The surface covered by this minibinder was a long, mostly helical face of a DUF1492 domain-containing protein from Eubacteriales. A strip of leucines and isoleucines ran along it, bordered by polar side chains and ending in a patch of methionine and aromatic residues.

Target sequence: MKTAKEYLSQLYRLDNLINIKQLELESLKSISTSISVNSDSERVQTSVKQDKIGEIIAKIIDLNNEINNDIDTLVDSKKEIMNLIDKVSCDDLRYILYLRYFHFKTWEKIAVDMNYSYQWVHKLHSRALMEVDKLLNS

Starting binder, 81 residues: KKKKKKKKKKKEEKKAFLEEEMSDYIRLLKKLFQIILEILKDILKNLPGDKDSKDYEIIKSLADELKEAFEERARERMKRL

The predicted pose of the binder on its target:
Amino acid sequence: MKTAKEYLSQLYRLDNLINIKQLELESLKSISTSISVNSDSERVQTSVKQDKIGEIIAKIIDLNNEINNDIDTLVDSKKEIMNLIDKVSCDDLRYILYLRYFHFKTWEKIAVDMNYSYQWVHKLHSRALMEVDKLLNS
Amino acid sequence: KKKKKKKKKKKEEKKAFLEEEMSDYIRLLKKLFQIILEILKDILKNLPGDKDSKDYEIIKSLADELKEAFEERARERMKRL
Repeated sequence: MKTAKEYLSQLYRLDNLINIKQLELESLKSISTSISVNSDSERVQTSVKQDKIGEIIAKIIDLNNEINNDIDTLVDSKKEIMNLIDKVSCDDLRYILYLRYFHFKTWEKIAVDMNYSYQWVHKLHSRALMEVDKLLNS
Repeated sequence: KKKKKKKKKKKEEKKAFLEEEMSDYIRLLKKLFQIILEILKDILKNLPGDKDSKDYEIIKSLADELKEAFEERARERMKRL
């Protein structure tokens, strides 16, 4: 089921997942500020305030655990994929794989960095994917 | 010989990559810890209450635990390199 492209794309998916969860965590700053504004008007119900604080703390714990696990998975996956890419003998093929899947560069930026045409970069990328497919099925 | 120079350049590129990955790992951990610390500080600053209150102690204990966990994770990963 796992094509070379799908296998290599896991790094992008993990990076996006970490970013999304970090944004969710940052949104808690907005909620904590909202608590301050409401409490200024009067002595607020203690049970309602404690329930809201407990919810924020639970979310912090959950997101911290999730993000730490995702970061560890990303780093471990990068090591695994790097070891696979090292088996690709052609320098240009390895470099395209690094720029695309580790550094998430656009095809335009890759073509500029390597001083190749956009069309040629795509042809090299196809060759690189075929080599990775072979390595995955060995 | 060209083949030997190419092998050395490839090895140096791999070492540089591994160093970049460690720096990225530490940066990600620092970012996560800083976000959480700012949230906890905002909660403590904006909540009315005695420093000895139960809520204050829980939040302070969580901040201390997260700091210790961050430092342990950073040390452990650096040792593996």

All structures and outcomes here were predicted by a model, and none was tested at the bench. The binder's first helix made most of the contacts, supported by its second. Mutations always refer to the binder, and each variant was built on and compared with the reference, the best design so far.

The first variant was E20Q/L32K/R73A. Binder Glu20 grazed target His103, Leu32 lay against target Ile67, and Arg73 engaged target Asn68 and Asp72. Given these mutations, the model expected diminished binding. The lysine hydrogen-bonded to target Asn64 and Asn68, but the alanine kept none of the arginine's contacts. That loss, or a charge beside the hydrophobic strip, could have been responsible.

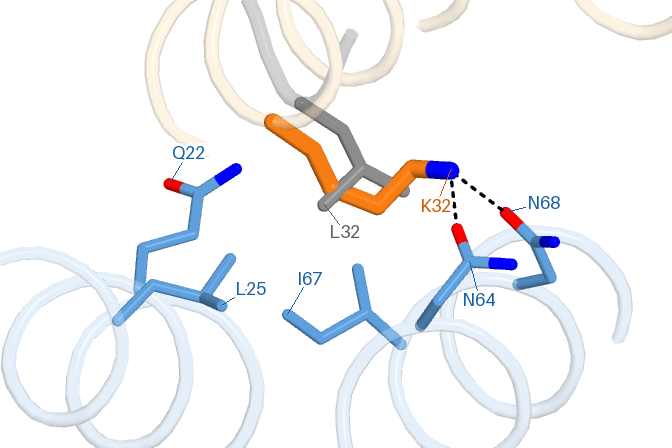
L32K near target Asn64, Ile67 and Asn68, with the old side chain gray, the new one orange and target residues blue. Dashes in these pictures mark polar contacts in a single prediction; the text goes by what most predictions agree on, which may be fewer bonds.

L32F/I59Y changed the same leucine and a second-helix isoleucine that brushed target Ile53 and Ile57. When it was introduced, predicted binding weakened. The phenylalanine reached target Ile18, Gln22, Leu25, Ile67 and Ile71, the tyrosine found no steady partner, and binder Arg73 lost its hydrogen bonds to target Asn68. Extra bulk may have disturbed the fit.

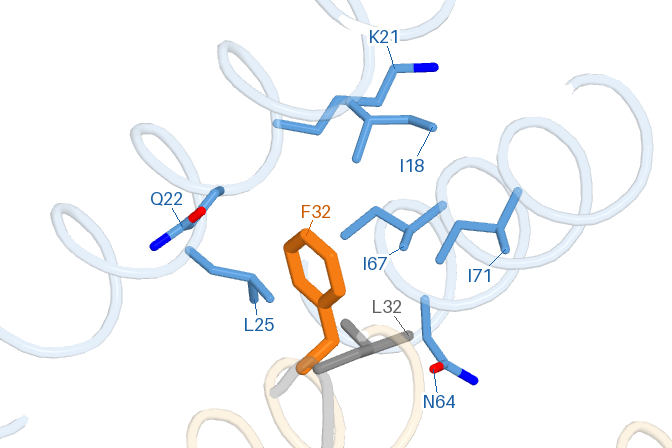
L32F among target Ile18, Gln22, Leu25, Ile67 and Ile71.

K6P/K31L/N46A replaced a loop lysine near target Asp91 and the hydrogen-bond partners of target Gln22 and Ser36. The computed verdict was essentially no change. The pose shifted and both bonds disappeared, but the alanine met target Ile35 and its backbone bonded to target Lys49, perhaps compensating.

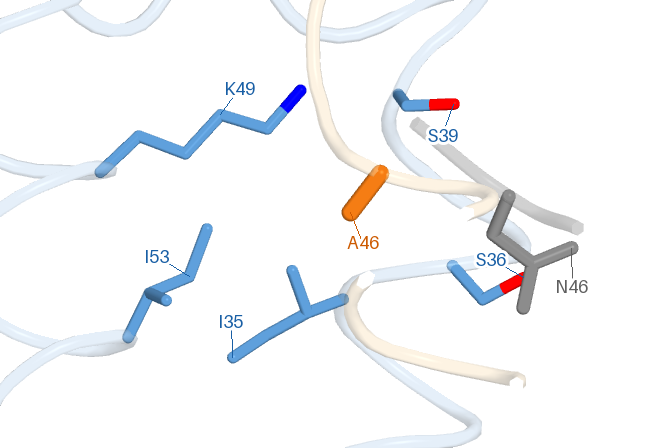
N46A near target Ile35, Ser36 and Lys49, with the old binder laid onto the new pose.

In K10Q/E20D/D42N, the original lysine bonded to the backbone of target Asp86, while the two acids skimmed target His103 and Ser32. For predicted binding, the set was harmful. The asparagine hydrogen-bonded to target Ser32 and Thr33, but the glutamine lost the backbone bond, a possible cost.

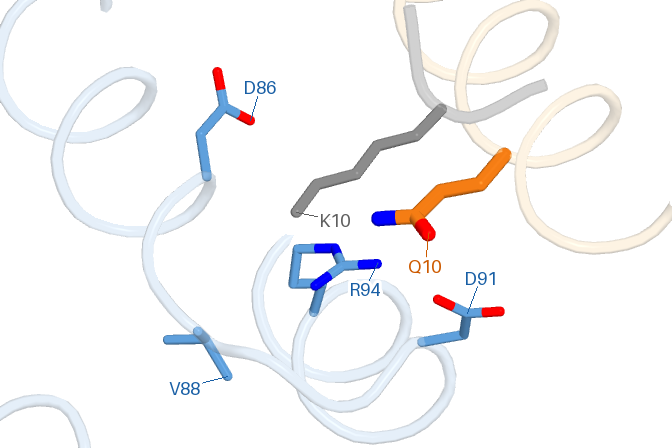
K10Q beside target Asp86 and Arg94.

K31Q/D42Q/L66N altered the partner of target Gln22 and residues lightly touching target Ser32 and Asn64. Here the model expected greatly diminished binding. Binder Gln31 lost the hydrogen bond, and Gln42 rested on target Thr33. These modest changes hardly explained so large a drop, though a polar residue at 66 might have disturbed the binder's own packing.

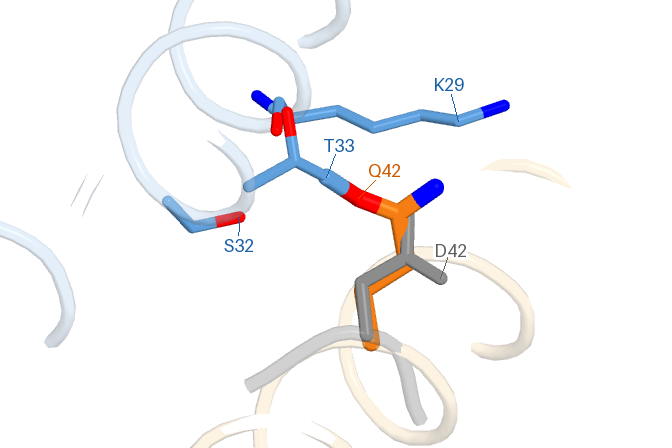
D42Q near target Lys29, Ser32 and Thr33.

K10R/L66T changed the lysine beside target Asp86 and Arg94 and the leucine near target Asn64. With this pair, modelled binding weakened. The arginine added a salt bridge to target Asp86, while the threonine had no steady contact. Losing the leucine may again have mattered, but that mutation was not tested alone.

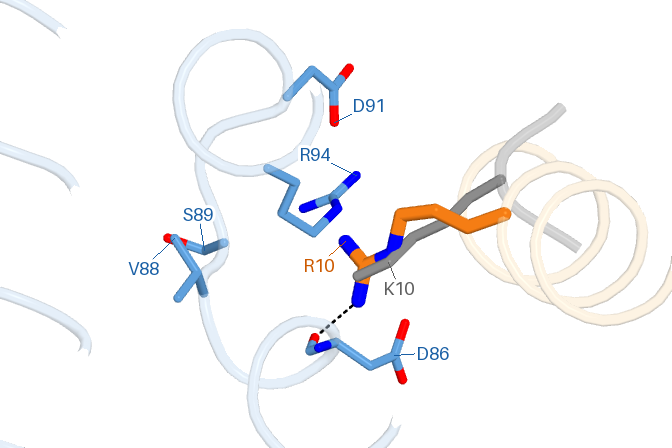
K10R near target Asp86, Asp91 and Arg94.

K31Q/D42Y returned to the residues facing target Gln22 and Ser32, and the predicted verdict was impairment. The tyrosine lay on target Ser32 and Thr33, and the bond to target Gln22 vanished. Since the K31L variant had tolerated that loss, the bulky ring was also a suspect.

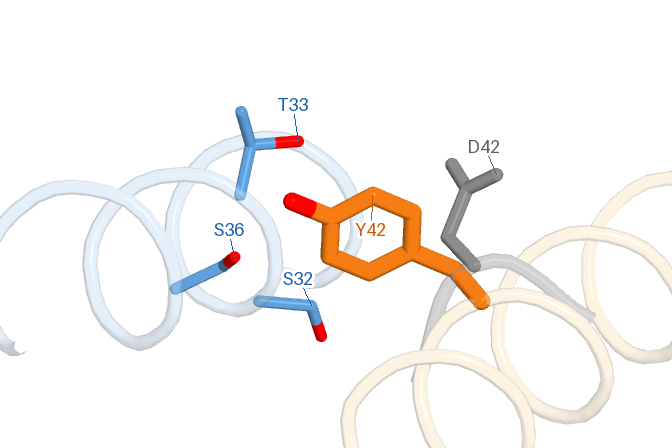
D42Y beside target Ser32, Thr33 and Ser36.

K14L/L32Y replaced a lysine that touched target Met82 and paired with target Asp86, along with the leucine on target Ile67. It was computed to harm binding. The new leucine met target Tyr98 and the tyrosine bonded to target Gln22, but the salt bridge was gone. As before, a ring at 32 may have fitted poorly despite its reach.

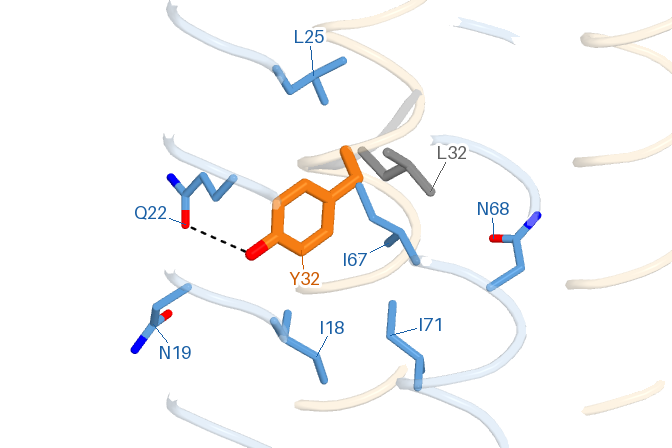
L32Y among target Ile18, Gln22, Ile67 and Ile71.

K10R/I43F/R77L changed the lysine at target Asp86, an isoleucine grazing target Ser32 and Ile56, and an arginine paired with target Asp72 and Asp76. The model expected about the same binding. The phenylalanine settled against target Ile53, Ile56 and Ile57, possibly offsetting the salt bridges lost at 77.

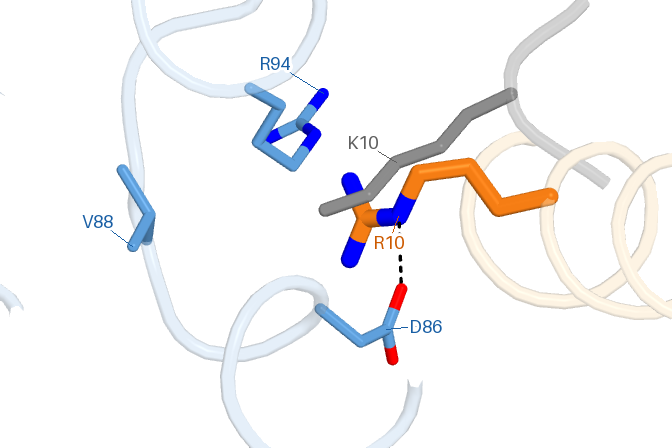
K10R with target Asp86, Val88 and Arg94.

K10R/E21R/D42N combined two familiar mutations, facing target Asp86 and Ser32, with reversal of the charge paired with target Lys78. Predicted binding weakened. Binder Arg21 lay against target Lys78 and Lys79, suggesting repulsion, and binder Phe17 lost contact with target Met82 and Phe102.

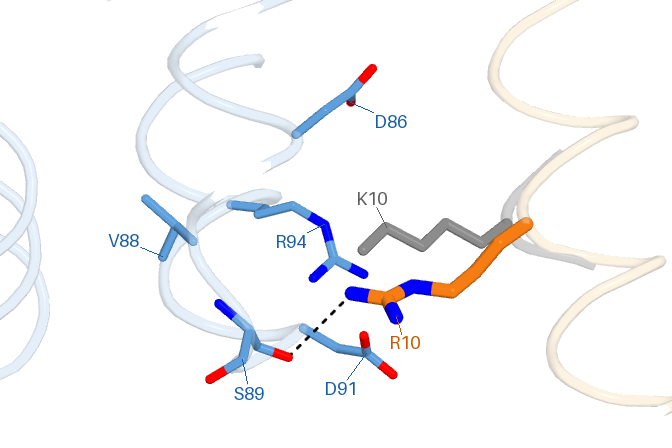
K10R alongside target Asp86, Ser89 and Arg94.

L18E/E21V/D42N changed the leucine on target Met82, the glutamate on target Lys78 and the aspartate near target Ser32. The computed verdict was improvement, and this variant replaced the starting design as the reference. The valine contacted target Lys78 and Met82, binder Asp24 took over the salt bridge, and the asparagine bonded to target Ser32 and Thr33. D42N had also appeared in poorer variants, so the gain probably depended on its company, perhaps nonpolar packing at 21 with the charge pairing preserved.

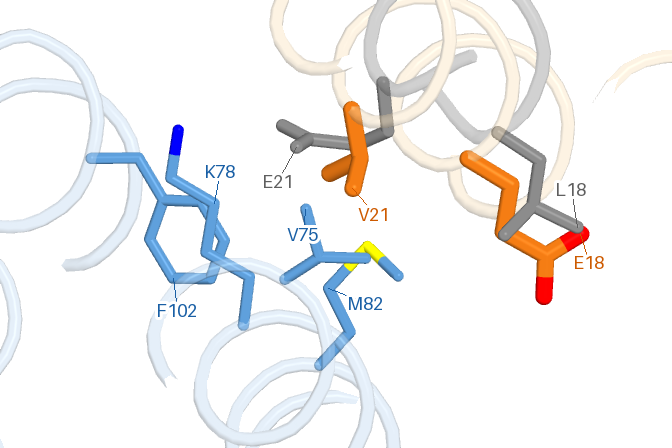
L18E/E21V near target Val75, Lys78 and Met82.

K10E/E18D/V21I altered residues touching target Asp86, Arg94, Met82 and Lys78. For predicted binding it was inconsequential. Neither new acid held a steady contact, while the isoleucine met target Val75 and Lys79. Either that compensated, or the lost contacts mattered little.

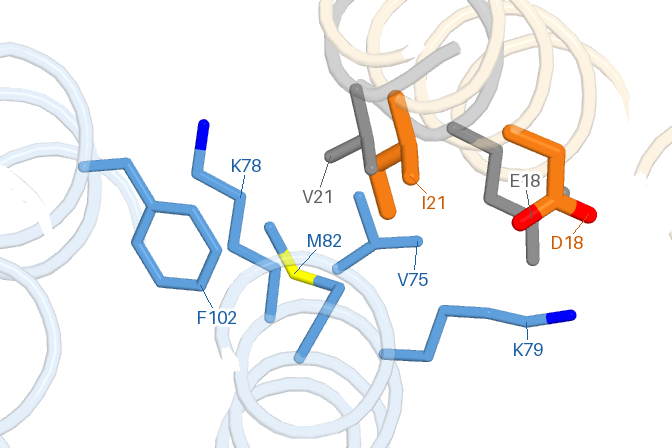
E18D/V21I near target Val75, Lys79 and Met82.

K14P/F17V replaced a lysine now bonded to target Asn83 and a ring lying on target Met82, Tyr98 and His103. Binding was expected to be essentially unaltered. The proline touched target Asp86, and the valine retained target Met82 and Tyr98, suggesting that this patch did not require an aromatic partner.

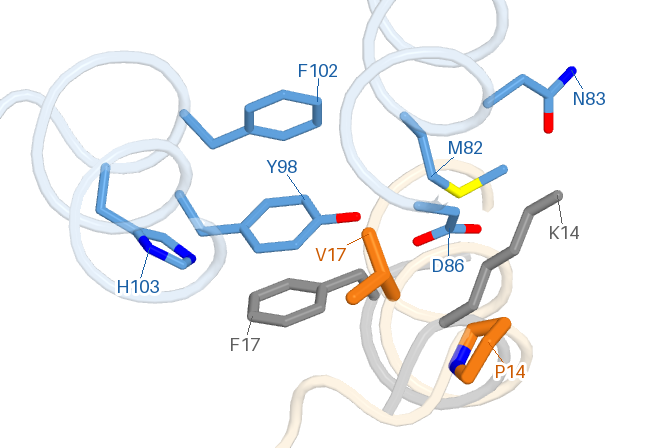
K14P/F17V near target Met82, Asn83, Asp86 and Tyr98.

K9G/D55L changed a loop lysine with no steady contact and a second-helix aspartate that brushed target Gln50. When it was introduced, predicted binding improved, making this the reference. The glycine remained free of the target, but the leucine rested on target Ile53, and binder Leu62 met target Ile61. Better coverage of the hydrophobic strip was the likeliest explanation, although the mutations were not separated.

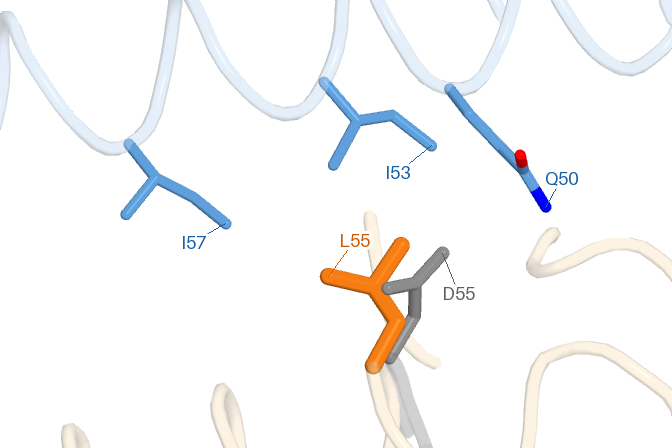
D55L beside target Gln50, Ile53 and Ile57.

K4L/F17V/Y25A replaced a free loop lysine, the ring on target Tyr98 and His103, and a tyrosine that covered target Ile71 and Val75 and bonded to target Asp72. The modelled verdict was improvement, and all three were carried forward. The leucine stayed free and the alanine made only glancing contact, but the valine met target Met82, Tyr98 and Phe102, and binder Met22 reached target Val75 and Lys79. Smaller side chains may have let the helix seat better.

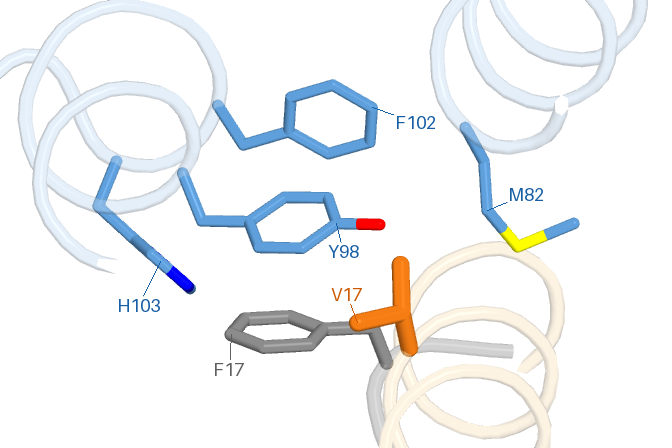
F17V among target Met82, Tyr98, Phe102 and His103.

K10A/I35Y/N46A changed the partners of target Asp86, Leu25 and Ser36, respectively. It was predicted to be harmful. Both alanines made backbone hydrogen bonds, and the tyrosine spread over target Leu25, Glu26 and Lys29. However, binder Glu13 lost a salt bridge to target Arg94 and binder Lys14 its bond to target Asn83, possibly outweighing the gains.

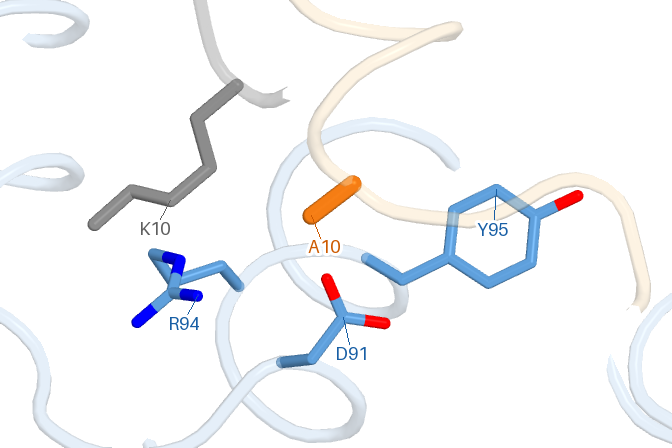
K10A near target Asp91, Arg94 and Tyr95, with the old binder laid onto the new pose.

K8M/I35Y changed a loop lysine without steady contacts and the isoleucine on target Leu25. The model expected diminished binding. The methionine found no partner and the tyrosine still touched target Leu25. The contacts gave no explanation, though the tyrosine, being at the interface, was the likelier cause.

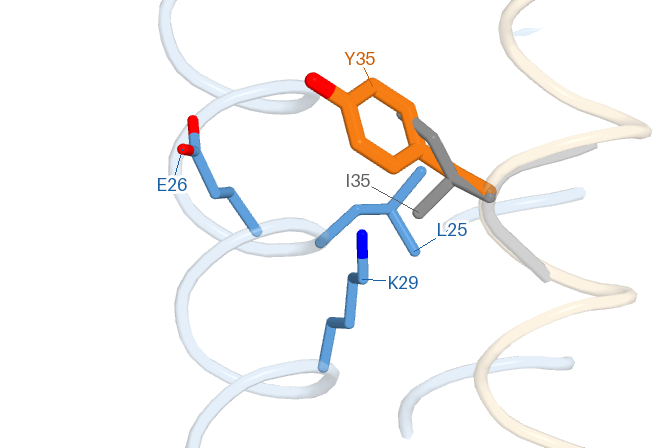
I35Y beside target Leu25, Glu26 and Lys29.

L28M/I35Y/I43F replaced aliphatic residues on target Ile71, Leu25 and Ile53. With these mutations, computed binding weakened. Each kept its partner and gained neighbours, including target Leu74, Glu26 and Ile56, while binder Asn42 lost its packing against target Ser32. Every variant carrying I35Y had fared worse, suggesting that the site preferred a compact side chain.

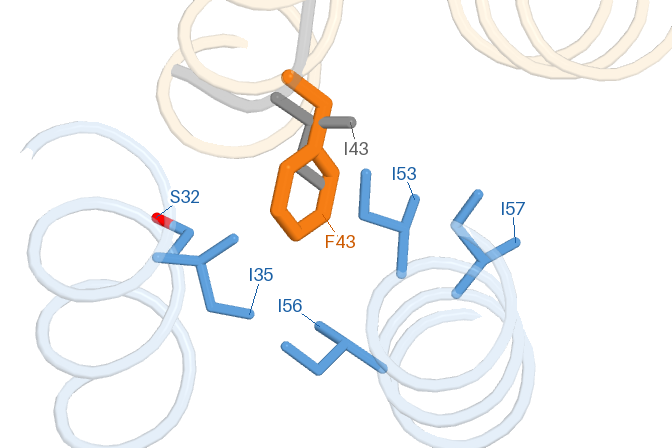
I43F among target Ser32, Ile53 and Ile56.

The best design overall carried K4L/K9G/F17V/L18E/E21V/Y25A/D42N/D55L. It was predicted to bind far better than the start, with a confidently modelled interface.

Its sequence: KKKLKKKKGKKEEKKAVEEEVMSDAIRLLKKLFQIILEILKNILKNLPGDKDSKLYEIIKSLADELKEAFEERARERMKRL

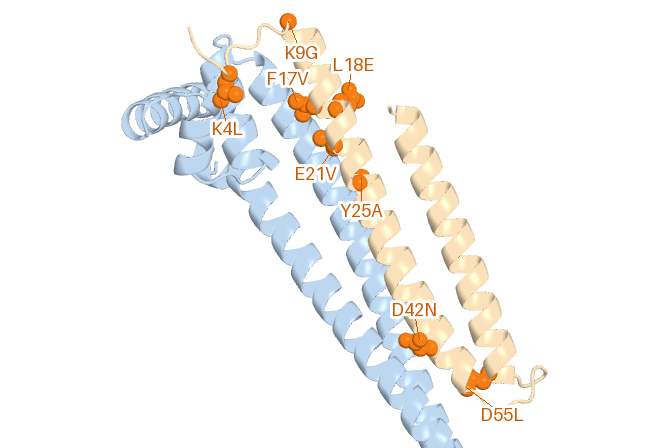
The final complex, with the target pale blue, the binder pale orange and side chains that differ from the start as orange spheres.

For this target, the predictions favored an aliphatic binder face: Leu28, Leu29, Leu32, Ile35, Ile36 and Ile39 along the strip formed by target Leu25, Ile60, Ile67 and Ile71, extended by binder Ile43, Leu55 and Ile59 over target Ile53 and Ile57. Toward target Val75, Met82 and Tyr98, they favored compact residues, with valines at binder positions 17 and 21 and alanine at 25. At the polar borders, the preferred design paired binder Lys31 with target Gln22, Glu38 with target Lys29, Asn42 with target Ser32 and Thr33, Asn46 with target Ser36, and Arg73 with target Asn68 and Asp72.

The predictions disfavored variants with lysine or a ring at binder position 32, tyrosine at 35, arginine at 21, glutamine at 31 alongside a larger residue at 42, polar residues at 66, or alanine at 73, although each came with other mutations. Side chains that touched more of the target often brought no gain in predicted binding.